Side-chain swaps in a minibinder against a ThuA-like protein

The site on this ThuA-like domain-containing protein from Actinomycetes poses a problem of mixed chemistry. It is built mostly from loops, where aromatic rings lie among charged side chains and exposed backbone, so a binder has to cover nonpolar surface without leaving polar groups buried and unpaired. All structures and binding effects described here come from computation rather than experiment.

Target sequence: MTRLLVFSRTAGYRHESIEAGVAALRDLAAEASVHLDHTESGDAFTSANLSGYAAVVWLQTSGTGLLDAAQRQAYEEFTADGGGFAGIHVASDAERDWPLYGRLVGARFTSHPRELQTARIQVERTDDPSTKPLPTPWSWHEEWYAFDTNPRGSVEILATVNEDDYDVGSSGMGPDHPICWRTEVGRAKAWYTSLGHLPVAYEDETFRAHLWGGVSSVLR

Starting binder, 64 residues: VNDDFDPADMTVEDAEEWLREEAFKYGMYTGHITDDTIRAFLDANAGVTDPKEFLDLMITHFFP

Computed backbone of the complex, before any changes:
Amino acid sequence: MTRLLVFSRTAGYRHESIEAGVAALRDLAAEASVHLDHTESGDAFTSANLSGYAAVVWLQTSGTGLLDAAQRQAYEEFTADGGGFAGIHVASDAERDWPLYGRLVGARFTSHPRELQTARIQVERTDDPSTKPLPTPWSWHEEWYAFDTNPRGSVEILATVNEDDYDVGSSGMGPDHPICWRTEVGRAKAWYTSLGHLPVAYEDETFRAHLWGGVSSVLR
Amino acid sequence: VNDDFDPADMTVEDAEEWLREEAFKYGMYTGHITDDTIRAFLDANAGVTDPKEFLDLMITHFFP
């Protein structure tokens, strides 16, 4: 049976949606006959333990020093062996001093508007497992992340948000604002979504299809 | 807190007061707001001289 590890440790801001995210992923994994373990402990990051997993989901992880040097080394071996990466929302603001993590997550969070706002998501890859189930366009209520760079050209962009639909404040990225993408780092498949701030998102059937599409796509 | 200040003069106490007021206003998590996390932020951003830029960095650091 395929095994998935969900990791939700925080050293920074702790999103109230973590519990809802774990619950949703448990239901989705069970529906797919995937075994899910959930931890907030770095102790799970040994080469022996990680070798049993197809991917690690970095669910709302935040801050730096979530893993110590030996634990990071174990994760680097896991990804070198093709173990998958999925990052959700504030995972783009985790482990900023770890170059491998930066390559996996693709871009780093910089800011968002103070208010959650509804905007249209434009799907670029309609054949991707994470975006195939989405309406085109997809109207969504979210905390819209901006990033330190537009990762287009280094990762495969799956979806963008239309900045005409909300007050970007100082968090604008212009007419091309990616919010979901995939890449590969060596043998490791990686997927990131900036969506999922609110607990209620994880009860929405369309968002759950997006989430599982992305997570299942990075299983080795 | 107002935007007309010198970031180099901001104390841990000043920053904590400002952060807790923002968190109360928007109902945001505060468990990570401590003397140590504030001090680490202030040290990492000691070179930022523009008050508006400084507050934006603080907001985004503490409330991603």

Round 1. P64V, at the binder's C-terminus, is predicted to be severely damaging. Pro64 rests against target Tyr13, Val90 and Phe109, whereas the valine variant cannot be placed reliably on the target. Both residues are small and nonpolar, which suggests that proline's ring shape or backbone restraint matters. The starting design stays.

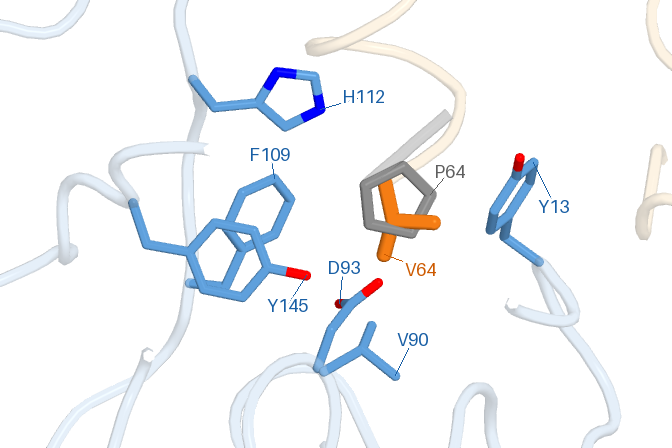
P64V near target Tyr13, Val90 and Phe109, with the old side chain gray, the new one orange and target residues blue. Each close-up shows one of several predicted models, with close polar atoms joined by dashes; the text counts only contacts that most of the models share.

Round 2. With M28L+P64Y, predicted binding is far weaker. Binder Met28 and Pro64 both lean on target Tyr13 beforehand, and no dependable binding mode emerges afterward. Losing the proline could be enough, given round 1, so leucine cannot be judged separately. Neither swap is kept.

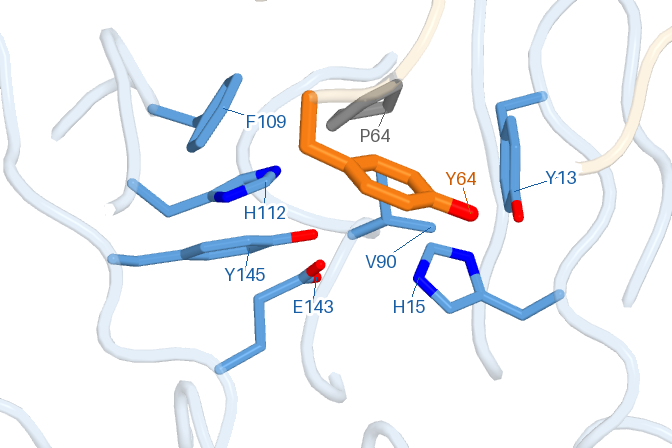
P64Y overlaid on the earlier pose, near target Tyr13, Val90 and Phe109.

Round 3. M28R+F62V is predicted to bind much more weakly and is dropped. Binder Met28 lies against target Tyr13, while Phe62, in the third helix, only grazes it. The variant's placement is uncertain, so contacts cannot tell us which swap is responsible.

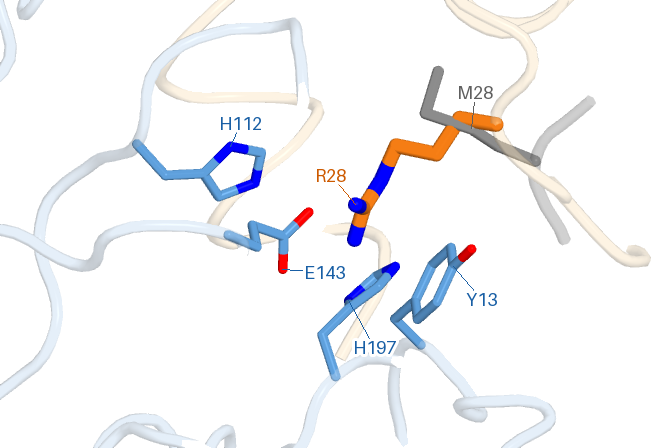
M28R overlaid on the earlier pose, near target Tyr13 and Glu143.

Round 4. M28K is predicted to be advantageous. Like methionine, this loop lysine lies against target Tyr13, but it adds a salt bridge to target Glu143. The gain plausibly comes from one side chain serving both, with methylenes for the ring and an amine for the carboxylate. This becomes the best design so far.

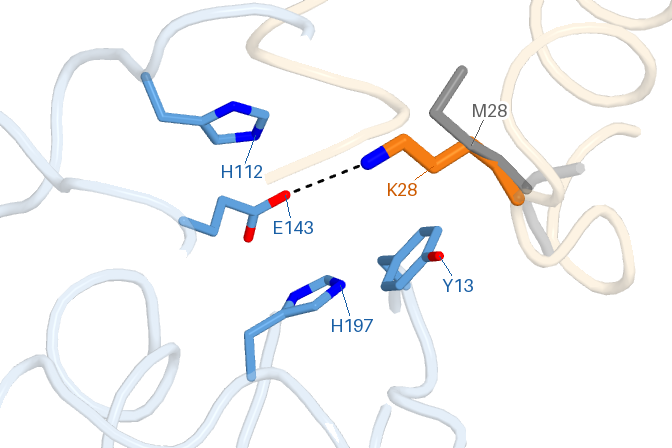
M28K with target Tyr13, His112, Glu143 and His197.

Round 5. Predicted binding is stronger with H32M+T60N, and both swaps carry forward. In the binder's loop, Met32 covers target Gly12 and Tyr13 as histidine did. In the third helix, Asn60 retains the contact with target Phe109, adds Ser111, and hydrogen-bonds to the backbone of His112 where threonine used that of Thr110. Binder Asp56 also gains a hydrogen bond to target Ser170, and binder Ile59 a contact with target Arg114. The amide's longer reach may suit this target loop, though this round alone cannot assign credit.

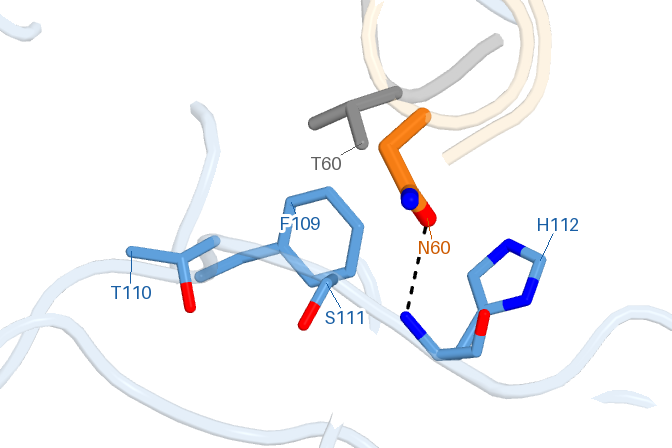
T60N beside target Phe109, Thr110, Ser111 and His112.

Round 6. F63L+P64H is predicted to be highly damaging and is discarded. Binder Phe63 normally sits against target Tyr13, with a backbone hydrogen bond to target His112, while Pro64 covers the adjoining nonpolar patch. With both replaced, the model finds no convincing complex, consistent with the earlier losses of proline.

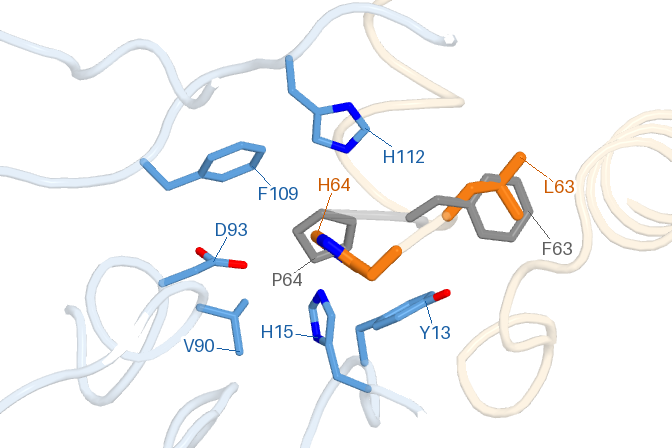
F63L+P64H overlaid on the earlier pose, near target Tyr13, Phe109 and His112.

Round 7. E22D+M32Y makes predicted binding far weaker, and neither swap is retained. Asp22, in the first helix, lacks the salt bridge that Glu22 makes with target Arg114. Tyr32 reaches target Ala11 as well as Gly12 and Tyr13, and binder Pro64 gains a backbone hydrogen bond to target His15. However, binder Lys28 loses its salt bridge, and binder Tyr29 loses both its packing and its hydrogen bond with target Tyr13. The larger ring may be displacing the binder's loop.

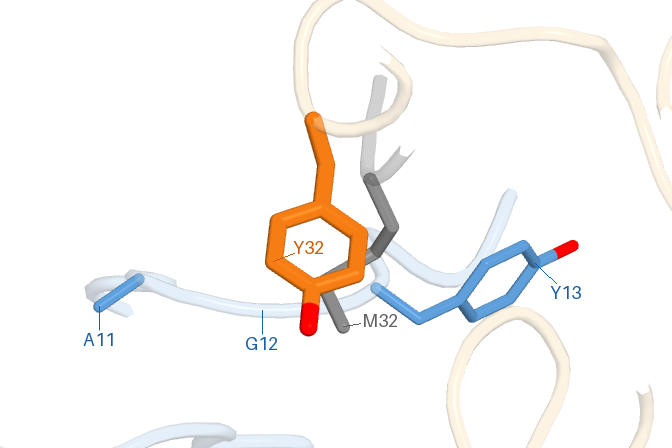
M32Y beside target Ala11, Gly12 and Tyr13.

Round 8. M10F+Y29P is predicted to bind far more weakly and is set aside. Binder position 10 makes no lasting target contact with either side chain. Pro29 still touches target Tyr13 and reaches Glu16, but gives up tyrosine's contact with Arg14 and its backbone hydrogen bond to Tyr13. Binder Ile59 also leaves target Arg114. Proline lacks an amide hydrogen and restricts the backbone, either of which could disrupt this pairing of loops, although M10F may contribute.

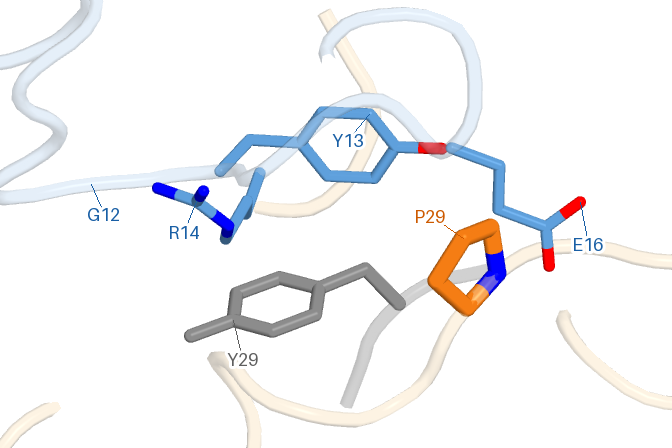
Y29P with target Gly12, Tyr13, Arg14 and Glu16.

Round 9. E22D alone is predicted to be tolerated, with essentially no change. Though a methylene shorter, aspartate still forms the salt bridge to target Arg114. That points to M32Y, alone or in combination, as the trouble in round 7. The best design so far keeps Glu22.

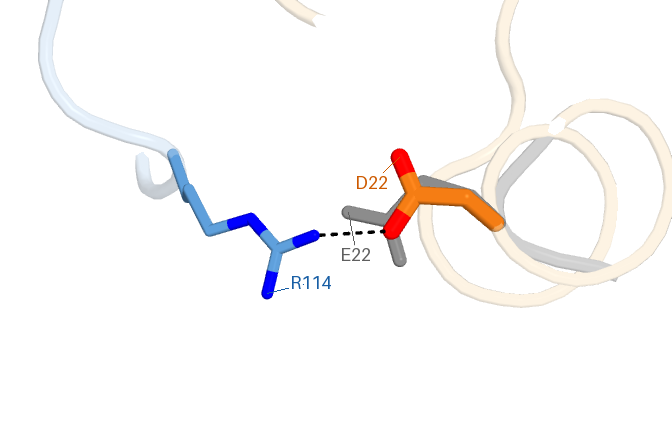
E22D beside target Arg114.

Round 10. M32H, which restores the original residue, is predicted to bind more tightly and is kept. Both side chains cover target Gly12 and Tyr13, and binder Asp56 loses its hydrogen bond to target Ser170, so the contacts do not explain the gain. The design now differs from that of round 4 only by T60N, which singles out asparagine as the helpful swap in round 5.

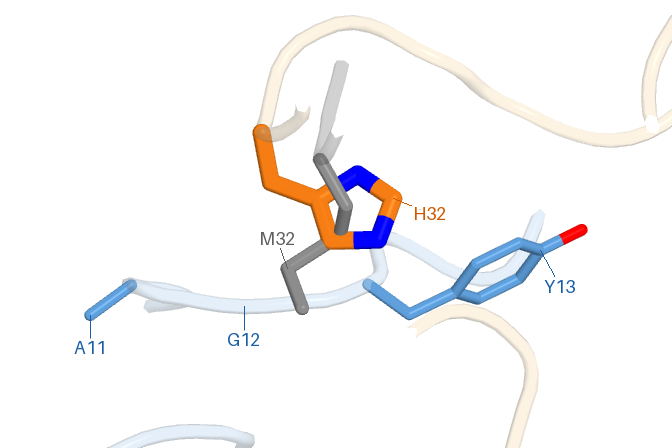
M32H beside target Ala11, Gly12 and Tyr13.

Round 11. For D56Y+F63T+P64K, predicted binding is much weaker, and none of the swaps survives. Binder Asp56 only brushes target Ser170, whereas Phe63 and Pro64 both engage target Tyr13. There is no trustworthy structure for the new complex, but two polar residues seem poorly suited to that nonpolar role.

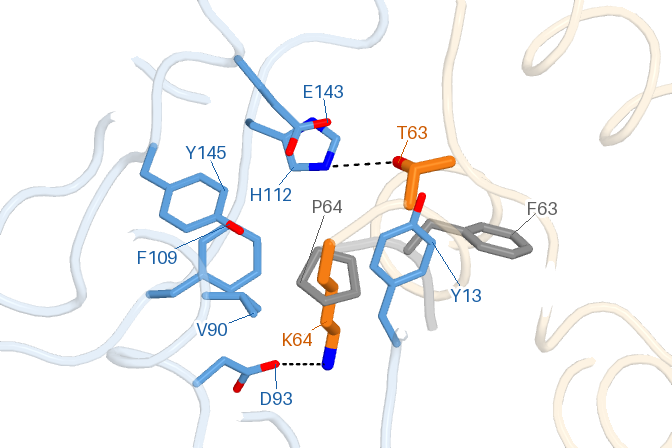
F63T+P64K near target Tyr13, Val90, Phe109 and His112.

Round 12. H32M+N60A+F63R is predicted to be very damaging and is rejected. The binder's position is again unresolved. Methionine is already disfavored at 32, alanine cannot supply Asn60's hydrogen bond to the target His112 backbone, and arginine replaces a ring facing target Tyr13 with a flexible cation. Any of these could contribute.

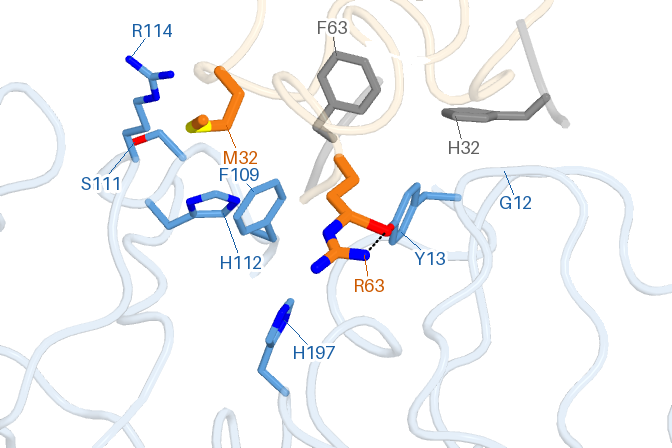
H32M+F63R near target Gly12, Tyr13, His112 and Arg114.

Round 13. E22K+D56E+I59F is predicted to be advantageous. Lys22 loses the salt bridge to target Arg114 and finds no steady partner, but Glu56 takes over that bridge from the third helix and hydrogen-bonds to target Ser170. Phe59 replaces isoleucine against Arg114. Binder Tyr26 picks up target Glu115, and binder Pro64 target Asp93. A longer acid and a flat ring plausibly suit the arginine's charged, planar head, though no single swap can be credited. All three enter the best design so far.

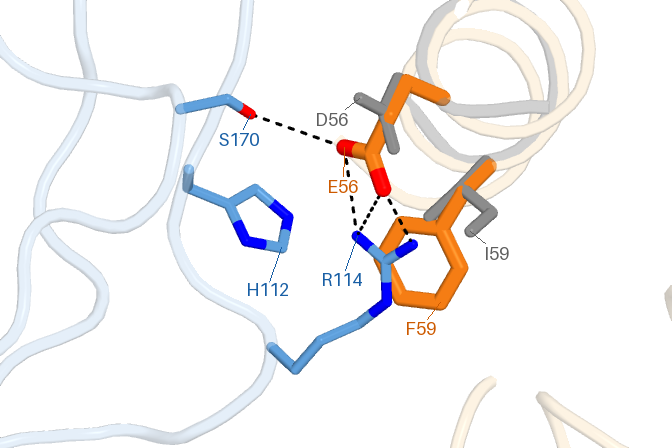
D56E+I59F with target His112, Arg114 and Ser170.

Round 14. F59Y leaves predicted binding about the same. Either ring lies against target Arg114, and the added hydroxyl gains no evident partner. Phe59 stays.

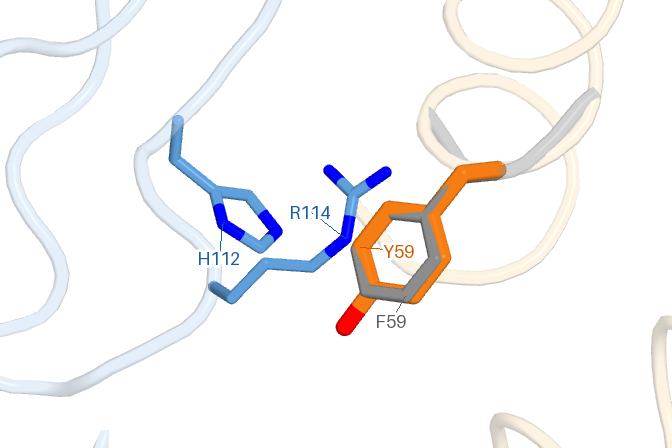
F59Y beside target His112 and Arg114.

Round 15. Y29P on its own is predicted to be damaging and is not adopted. Proline again touches target Tyr13 but forfeits the backbone hydrogen bond and the contact with target Arg14, while binder Pro64 loses target Asp93. This supports a role for Y29P in round 8, although the larger drop there involves both M10F and a different background.

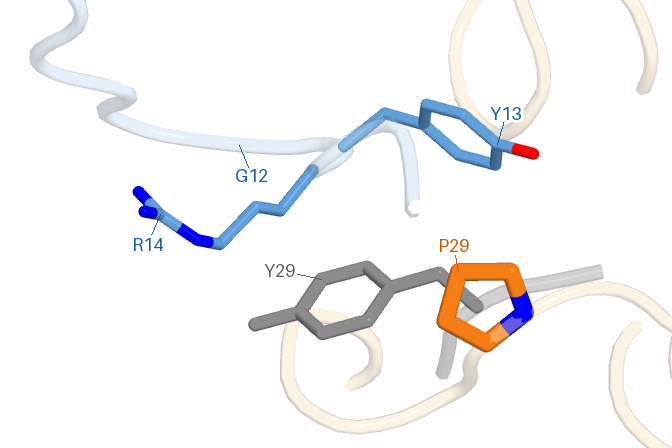
Y29P with target Gly12, Tyr13 and Arg14.

The best design overall is that of round 13, carrying E22K+M28K+D56E+I59F+T60N. Its interface is modelled with confidence, and it is predicted to bind far more tightly than the start.

Final sequence: VNDDFDPADMTVEDAEEWLREKAFKYGKYTGHITDDTIRAFLDANAGVTDPKEFLELMFNHFFP

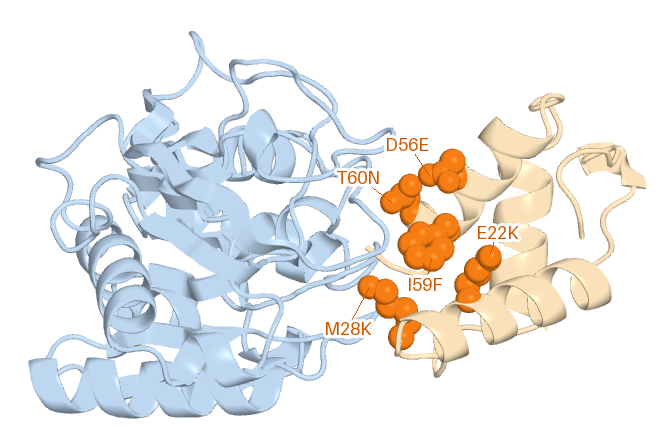
The final complex, with the target pale blue, the binder pale orange and side chains that differ from the start as orange spheres.

The predictions favor a binder that surrounds target Tyr13 with loop residues: Lys28, which also pairs with target Glu143; Tyr29, with its backbone hydrogen bond; histidine at 32; and the nonpolar rings of Phe63 and Pro64. Along the third helix, they favor asparagine at 60 to meet the target His112 backbone and, as a set with Lys22, glutamate at 56 and an aromatic ring at 59. Those two join binder Tyr26 around target Arg114, with phenylalanine and tyrosine about equal at 59. The predictions argue against proline at 29, methionine or probably tyrosine at 32, and replacing Pro64. Phe63 is also worth preserving, although it is only ever changed alongside other residues.